Client: The target is a BioF2-like acetyltransferase domain-containing protein from Nitrobacteraceae: MPSGKIAEILCGEIVTLARSCRAQLIVLKEFPARYRPVLDCFVRRGFARAPSMPMTALNIEHDDFDAYMQNALPRSARWQLRKKFKATDGEAIALTVTDDARDAVDEIYPLYLQVFDRSKFRFEKLTADYLRRLGSDMKDKVRFFIWRRGGKVIAFSLCMVEGDSLFWEYVGLDYGVALDLHLYYYTIRDMMNWAIANGYRWLRSTGLSYEPKFRMRHDLDPLDLYVRLRSPLPNAIFRLLLPWIVPARYDKTLRKFANYREVW

The starting nanobody, numbered sequentially, is: QVQLVESGGGLVQAGGSLRLSCAASGFTSDIRLMNWFRRAPGKEREFVAAIFPKSGMIFYTDSVQGRFTISRDHAKNTVSLQMNSLRPEDTAVYYCAARVSLRRRRYTYWGQGTRVTVSA

Here is the predicted structure of the unmutated complex.
């Protein structure tokens, strides 16, 4: 069945459901911008489309991470990364990539908390049980990257795979060693090389910390909201105001990206 | 153009070992990545192991980690897969692949495959 026909059916059913629930507000969120033609039916039914904070995406066009540094990064960034990796490559750090981290959850969850507790935006906090259940409930989609030195877990990444994309969702670091070993960059290198080896063409991540991603030559991967108020006149006013109140309009770093216009 | 020829497949009992080889010929100096993939009956092709010739970096799929070893012989342009502690679920056709980069384009060349059967 064509995706446009499915979207029309869902659009009708969602509006009907909201009416039966007497909902004052309908919010559909986090839709990739590539679905705009398919989801236009919501706009025709009075929804306002507005941007969420976009995700970022890096096209993996290079044969390995070293080739990426050589061909895509400025000289100063390339030099700094090579110096960091030289310092860390002498360590005996082993990487395991698994779709089931149940045996390692007690080791990786404290590292997740170290990153979470240092975050300025503590919006959602994962539980250890969540991590255990991913391995049982979503084995075909989840990939846990676990870095060990001397048997001790010092970093982890939670990733998802879909199509030709590796999605970097969460990271955990042992901050006792993270800065000395440059673990943030070291883990990105290994994830990119793993993605290349497994035939993935995209490394995608959630929409925070845009400045490093701009410097690392990521593109924006825009996301949309579709919002409708129950009352027609307030909804009409809301549709006029919404483009001017969304946070994406006021983030100066987003404007640096070459594809910034696609957000809108 | 690169040609890949796999060898070393066969029938083996569970717990046994096999060594697969993949010989590359043609314009092999441009090979940037060599892989082993496998396809079990009724399943999609899946990644098994990879080696980056320049850096020597190696990756394995989780189910073979610790049992399979990928290695490369620089002089003979061959990549090998030592498969130990074989299990019936390792039964598949094993394919060698090489990624070649010319200018800004990437090409993937595949061998014809070698069958591995692991009996209970």
């Amino acid at each position: 069945m064509p995706s446009g026909k499915i979207a029309e059916i869902l659009c009708g059913e969602i509006v009907t459901l909201a009416r039966s629930c007497r909902a004052q507000l309908i919010v559909l969120k986090e839709f990739p911008a590539r679905y705009r033609p398919v989801l236009d039916c919501f706009v025709r039914r009075g929804f306002a489309r507005a941007p969420s904070m976009p995700m970022t995406a890096l096209n993996i066009e290079h044969d390995d991470f070293d080739a990426y540094m050589q061909n895509a990064l400025p000289r100063s960034a390339r030099w700094q990364l090579r110096k960091k990796f030289k310092a860390t490559d002498g360590e005996a750090i082993a990487l395991t990539v698994t779709d089931d981290a149940r045996d390692a959850v007690d080791e990786i969850y404290p590292l997740y908390l170290q990153v979470f507790d240092r975050s300025k935006f503590r919006f959602e906090k994962l539980t250890a049980d969540y991590l255990r259940r991913l391995g049982s409930d979503m084995k075909d989609k989840v990939r846990f990257f676990i870095w060990r030195r001397g048997g001790k877990v010092i970093a982890f990444s939670l990733c998802m795979v879909e199509g030709d994309s590796l999605f970097w969702e969460y990271v955990g670091l042992d901050y006792g060693v993270a800065l000395d070993l440059h673990l943030y960059y070291y883990t990105i290198r290994d994830m990119m090389n793993w993605a290349i080896a497994n035939g993935y063409r995209w490394l995608r991540s959630t929409g925070l910390s845009y400045e490093p991603k701009f410097r690392m030559r990521h593109d924006l991967d825009p996301l949309d909201l579709y919002v409708r108020l129950r009352s027609p006149l307030p909804n009409a006013i809301f549709r006029l105001l919404l483009p001017w109140i969304v946070p994406a309009r006021y983030d100066k770093t987003l404007r640096k990206f070459a594809n910034y216009r696609e957000v809108w | 153009q690169v040609q890949l020829v796999e060898s070393g497949g066969g029938l083996v009992q569970a717990g046994g070992s096999l060594r697969l080889s993949c010989a590359a010929s043609g314009f092999t100096s441009d090979i940037r990545l060599m892989n082993w993939f496998r396809r079990a009956p009724g399943k999609e092709r899946e990644f098994v192991a990879a080696i980056f010739p320049k850096s020597g970096m190696i990756f394995y799929t989780d189910s073979v980690q610790g049992r399979f070893t990928i290695s490369r012989d620089h002089a003979k342009n061959t990549v090998s897969l030592q498969m130990n502690s074989l299990r019936p679920e390792d039964t598949a056709v094993y394919y060698c692949a090489a990624r070649v980069s010319l200018r800004r384009r990437r090409y993937t060349y595949w061998g014809q495959g070698t069958r591995v059967t692991v009996s209970a």

Consultant: Every structure and every effect on binding here is a computational judgment from a predicted interface, not a measurement.

Client: In the binder's CDR1, Arg32 lies against the target's Asp63 and forms a salt bridge with it. Does predicted binding survive R32Y intact?

Consultant: Yes, and it is predicted to improve. Tyr32 still rests on Asp63, though the salt bridge goes, as does one between binder Lys54 and target Asp66. A flat ring may suit this loop better than a flexible, charged chain. R32Y enters the parent sequence, the best so far and the basis for the next variant.

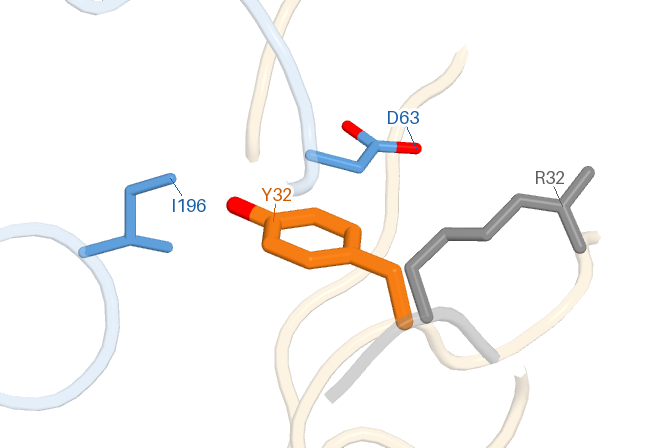
R32Y near target Asp63 and Ile196, with the old side chain gray, the new one orange and target residues blue. These views use one predicted model apiece and draw its polar contacts as dashes; the text goes by what most predictions agree on, which may be fewer bonds.

Client: Arg104, in CDR3, has no steady contact with the target. Does R104G leave binding unchanged?

Consultant: Yes, essentially unchanged in the prediction. Glycine makes no lasting contact either, so there is probably little to lose. The parent sequence keeps Arg104.

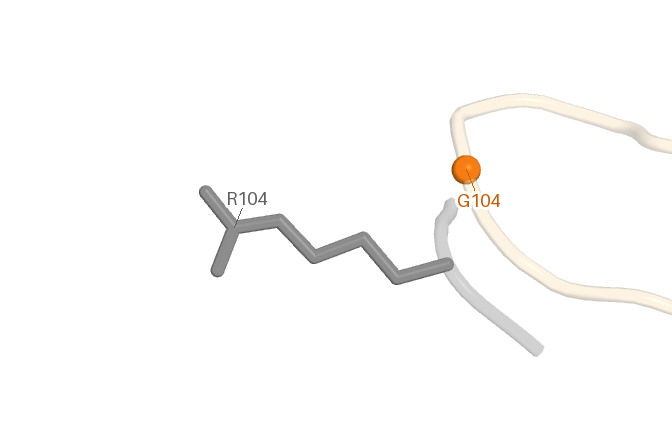
R104G, with no target residue near enough to draw.

Client: Phe52, in CDR2, nestles against target Asp64, Asn193, Ile196 and Ala197. Is the F52L variant going to bind the target worse?

Consultant: Yes, far worse by prediction, with no reliable bound arrangement. Leucine is hydrophobic too, but probably cannot span the target's loop and helix as the ring does.

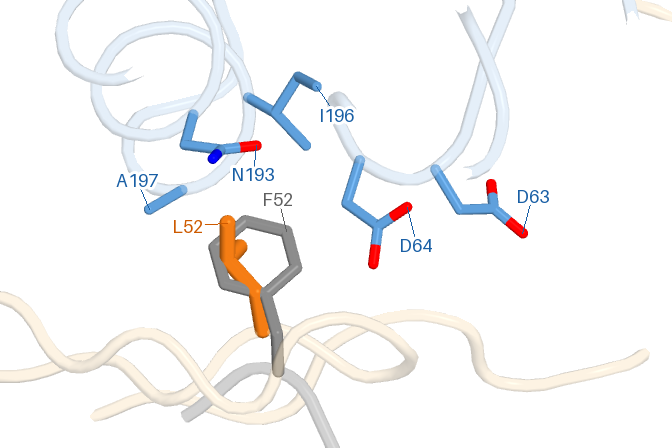
F52L amid target Asp63, Asp64, Asn193, Ile196 and Ala197.

Client: Met57, also in CDR2, leans on target Asn193. Does binding survive M57T intact?

Consultant: Yes, and computed binding improves. Thr57 only grazes Asn193, so the contacts don't explain the gain, though a small polar residue may sit more comfortably beside this polar part of the helix. M57T is carried forward.

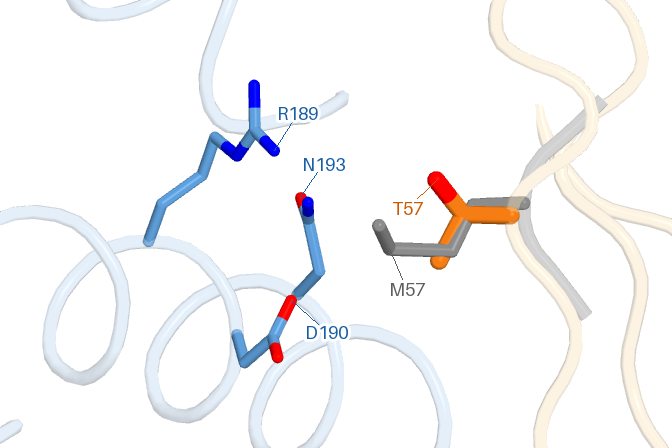
M57T beside target Arg189, Asp190 and Asn193.

Client: The binder's Tyr32 rests on target Asp63. Does Y32H leave binding unchanged?

Consultant: No, predicted binding goes down. His32 keeps the contact and adds a hydrogen bond to Asp63, but binder Arg106 loses its bond to the backbone of target His62. The smaller, more polar ring may offer a poorer packing surface. Tyr32 stays.

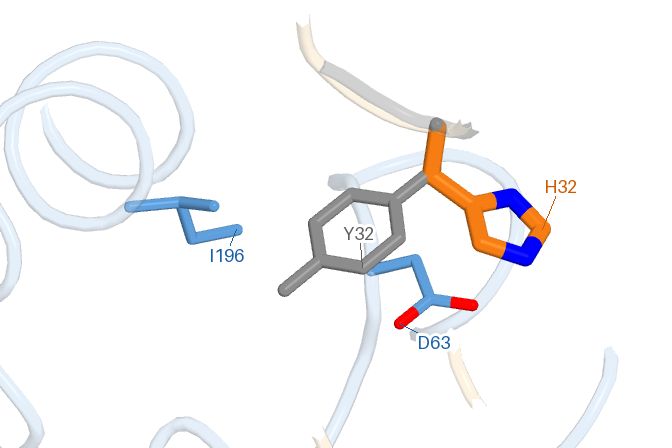
Y32H near target Asp63 and Ile196.

Client: With that same tyrosine on Asp63 replaced by phenylalanine, is the Y32F variant going to bind worse?

Consultant: No, it is expected to bind about equally. Phe32 also lies against Asp63, suggesting that the ring matters more than the hydroxyl. The parent sequence retains tyrosine.

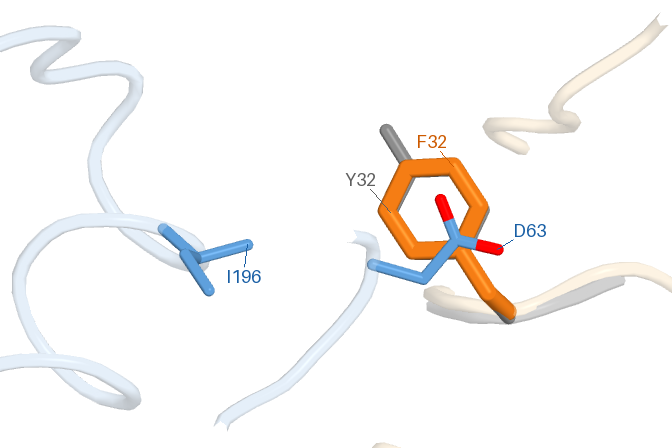
Y32F near target Asp63 and Ile196.

Client: Phe59, in CDR2, presses against target Leu95, Asn193 and Trp194. Does binding survive F59V intact?

Consultant: No, it weakens sharply in the prediction, and the binder cannot be placed with confidence. Valine is probably too short to cover this largely hydrophobic patch between strand and helix.

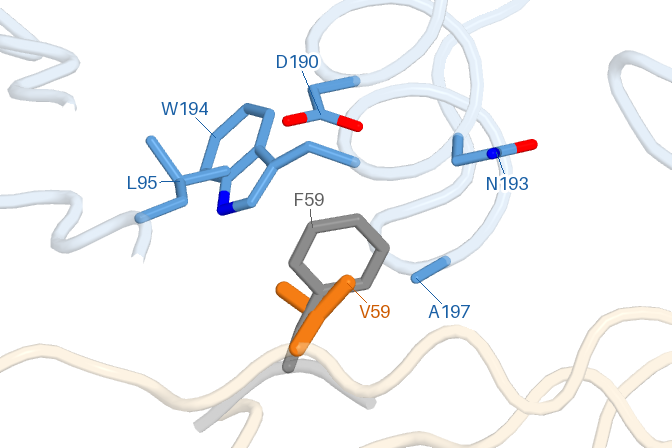
F59V facing target Leu95, Asn193, Trp194 and their neighbors.

Client: Leu33, in CDR1, touches target Ala197 in the current parent sequence. Does L33I leave binding unchanged?

Consultant: No, modelled binding goes down. Ile33 meets target Ile196 instead. The two side chains are the same size, so branching closer to the backbone likely spoils the fit.

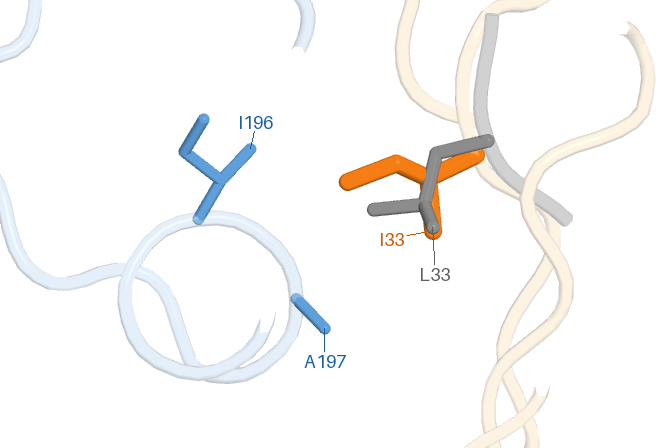
L33I beside target Ile196 and Ala197.

Client: Arg99, in CDR3, donates a hydrogen bond to the backbone of target Ile196. Is the R99T variant going to bind worse?

Consultant: Yes, it is predicted to be much worse, and no dependable complex emerges. Threonine is unlikely to reach that backbone, but its branched shape may also disturb the base of CDR3. This variant alone cannot separate the two effects.

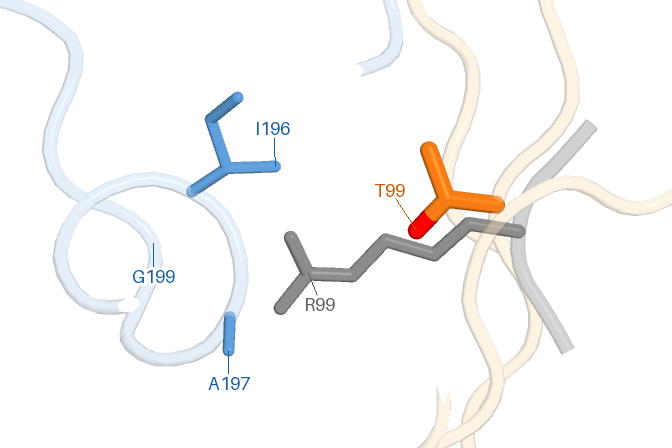
R99T near target Ile196, Ala197 and Gly199.

Client: Binder Phe52 still contacts target Asp64, Asn193, Ile196 and Ala197. Does binding survive F52L intact now that Thr57 is present?

Consultant: No, predicted binding again weakens greatly, with no trustworthy placement. The nearby threonine apparently does nothing to relieve the need for the ring.

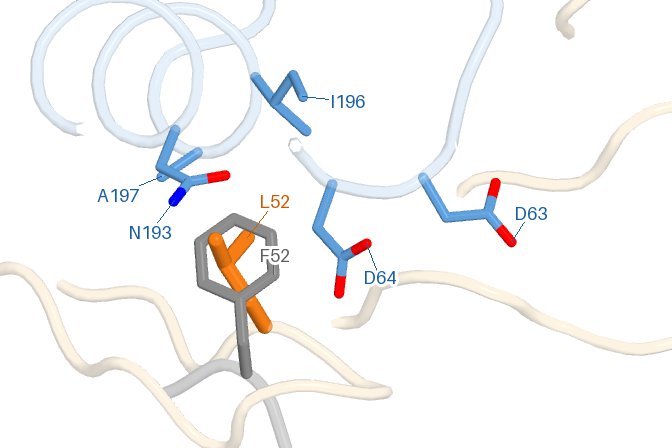
F52L in the Thr57 background, amid target Asp64, Asn193, Ile196 and Ala197.

Client: Does F52T, replacing the same ring between loop and helix, leave binding unchanged?

Consultant: No, computed binding drops steeply, and the binder's position is uncertain. Threonine is smaller and more polar, and presumably leaves target Ile196 and Ala197 poorly covered.

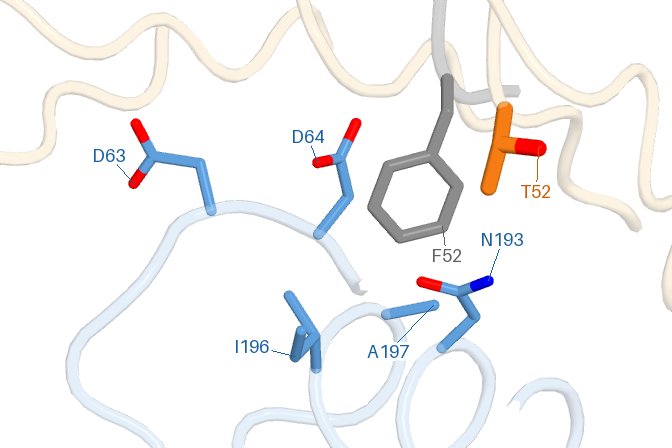
F52T amid target Asp64, Asn193, Ile196 and Ala197.

Client: Binder Phe59 sits on target Leu95, Asn193 and Trp194. Is the F59P variant going to bind worse?

Consultant: Yes, far worse according to the prediction, which gives no convincing complex. Proline, like valine, removes the aromatic surface, and it may also distort the binder's backbone.

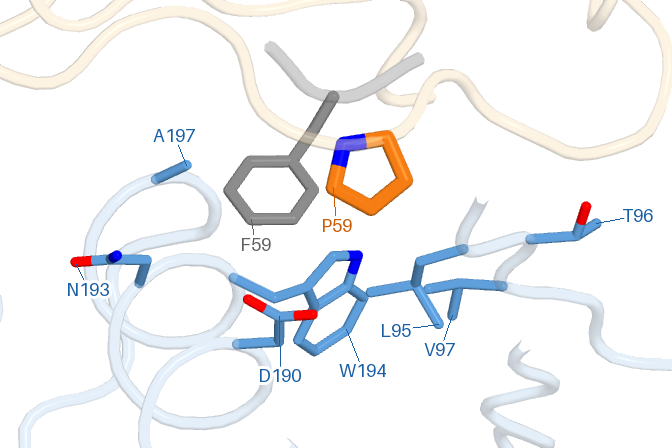
F59P facing target Leu95, Asn193, Trp194 and surrounding residues.

Client: Binder Arg99 still bonds to the backbone of target Ile196. Does binding survive R99G intact?

Consultant: Yes, and it is predicted to improve. Gly99 has no stable target contact. Binder Arg106 now settles against target Ile60, giving up its packing on Glu61 and its bonds to the backbones of Glu61 and His62. These contacts don't readily explain the gain. Arginine's bond is evidently dispensable, so threonine's problem may be its shape, while glycine may give CDR3 room to adjust. R99G joins the parent sequence.

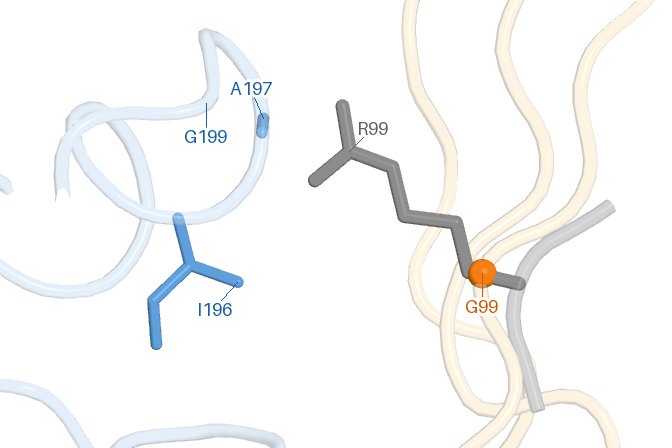
R99G near target Ile196, Ala197 and Gly199.

Client: Y32R puts the starting arginine back where the binder's tyrosine meets target Asp63. Does it leave binding unchanged?

Consultant: No, predicted binding goes far down. Arg32 shifts onto target Asp64 and Ala67, forming salt bridges with Asp64 and Asp66. Binder Ser101 gains a backbone hydrogen bond to target Asp63, and binder Arg106 gains contact with target Glu61 and His62. These additions apparently cannot replace a ring on Asp63.

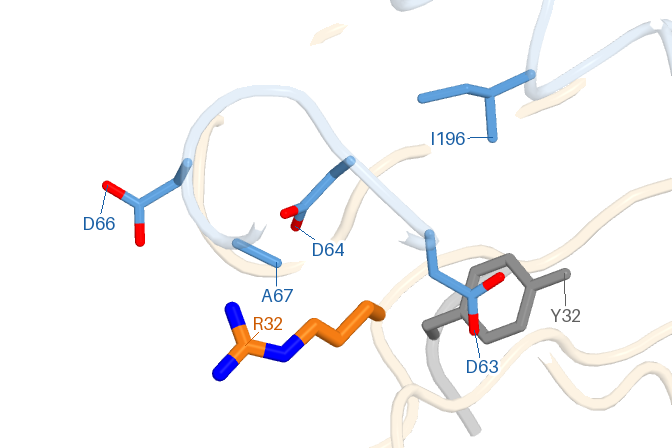
Y32R near target Asp63, Asp64, Asp66 and Ala67.

Client: F52H puts a different ring where binder Phe52 meets target Asp64, Asn193, Ile196 and Ala197. Is this variant going to bind worse?

Consultant: Yes, the prediction is much worse, without a reliable bound position. Aromaticity alone seems insufficient, as histidine lacks phenylalanine's size and hydrophobicity.

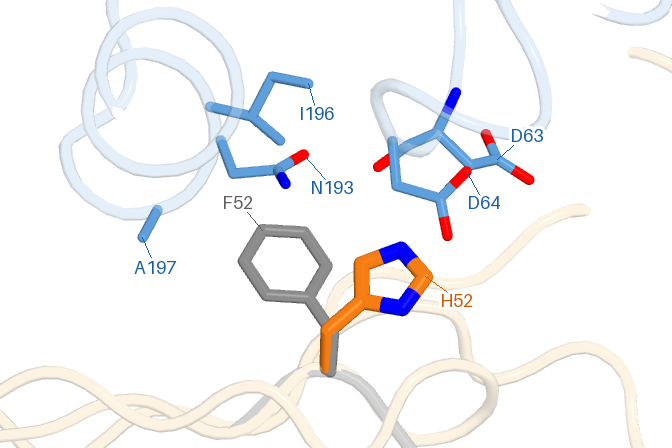
F52H laid onto the parent sequence's pose, amid target Asp64, Asn193, Ile196 and Ala197.

Client: Binder Arg104 now forms a salt bridge with target Glu61. Does binding survive R104G intact?

Consultant: Yes, about intact as modelled. Gly104 has no persistent contact, so the bridge probably contributes little, as is common for charge pairs exposed to water. The parent sequence stays as it is.

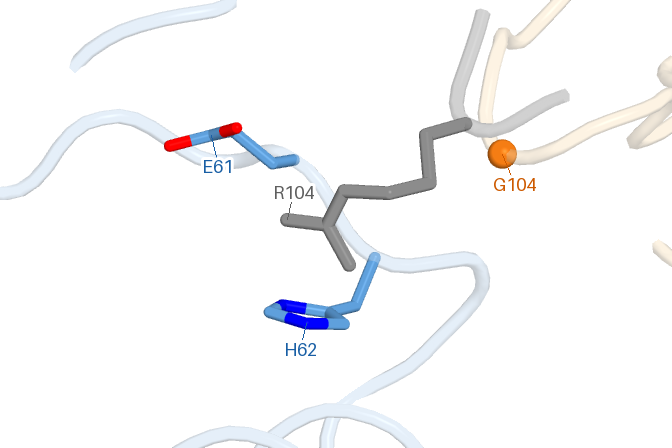
R104G near target Glu61 and His62.

Client: Binder Leu33 now touches both Ile196 and Ala197 on the target. Does L33P leave binding unchanged?

Consultant: No, expected binding falls heavily, and no confident arrangement remains. Proline likely loses leucine's reach to the helix and may bend CDR1 beside Tyr32.

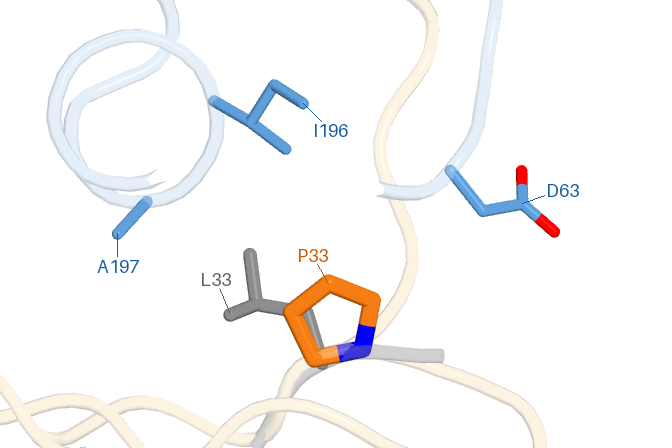
L33P laid onto the parent sequence's pose, near target Asp63, Ile196 and Ala197.

Client: Which variant ranks highest overall?

Consultant: The one combining R32Y, M57T and R99G. It is predicted to bind far better than the start, with moderate confidence in its interface: QVQLVESGGGLVQAGGSLRLSCAASGFTSDIYLMNWFRRAPGKEREFVAAIFPKSGTIFYTDSVQGRFTISRDHAKNTVSLQMNSLRPEDTAVYYCAAGVSLRRRRYTYWGQGTRVTVSA

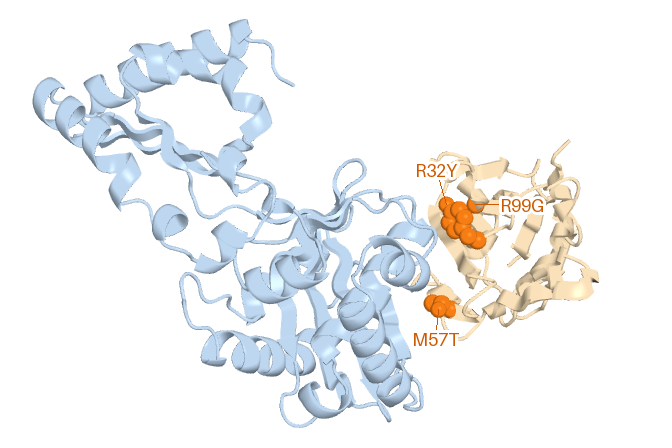
The whole complex, with the target pale blue, the binder pale orange and the R32Y, M57T and R99G positions as orange spheres.

Client: What does this target want from a binder?

Consultant: The predictions favor well-fitted hydrophobic cover for the target helix bearing Asn193, Trp194, Ile196 and Ala197. That means phenylalanine at binder positions 52 and 59 and leucine at 33. Against target Asp63, they favor tyrosine or phenylalanine at 32. They also prefer threonine to methionine at 57, and glycine to arginine or threonine at 99, while the side chain at 104 appears optional.

The binder's Asn35, Phe47, Asp62, Ser101 and Arg106 also touch the target in the model, but no variant tests them.

The predictions argue against smaller residues at 52 or 59, isoleucine or proline at 33, and histidine or arginine at 32, however inviting the target's acidic loop looks for a positive charge.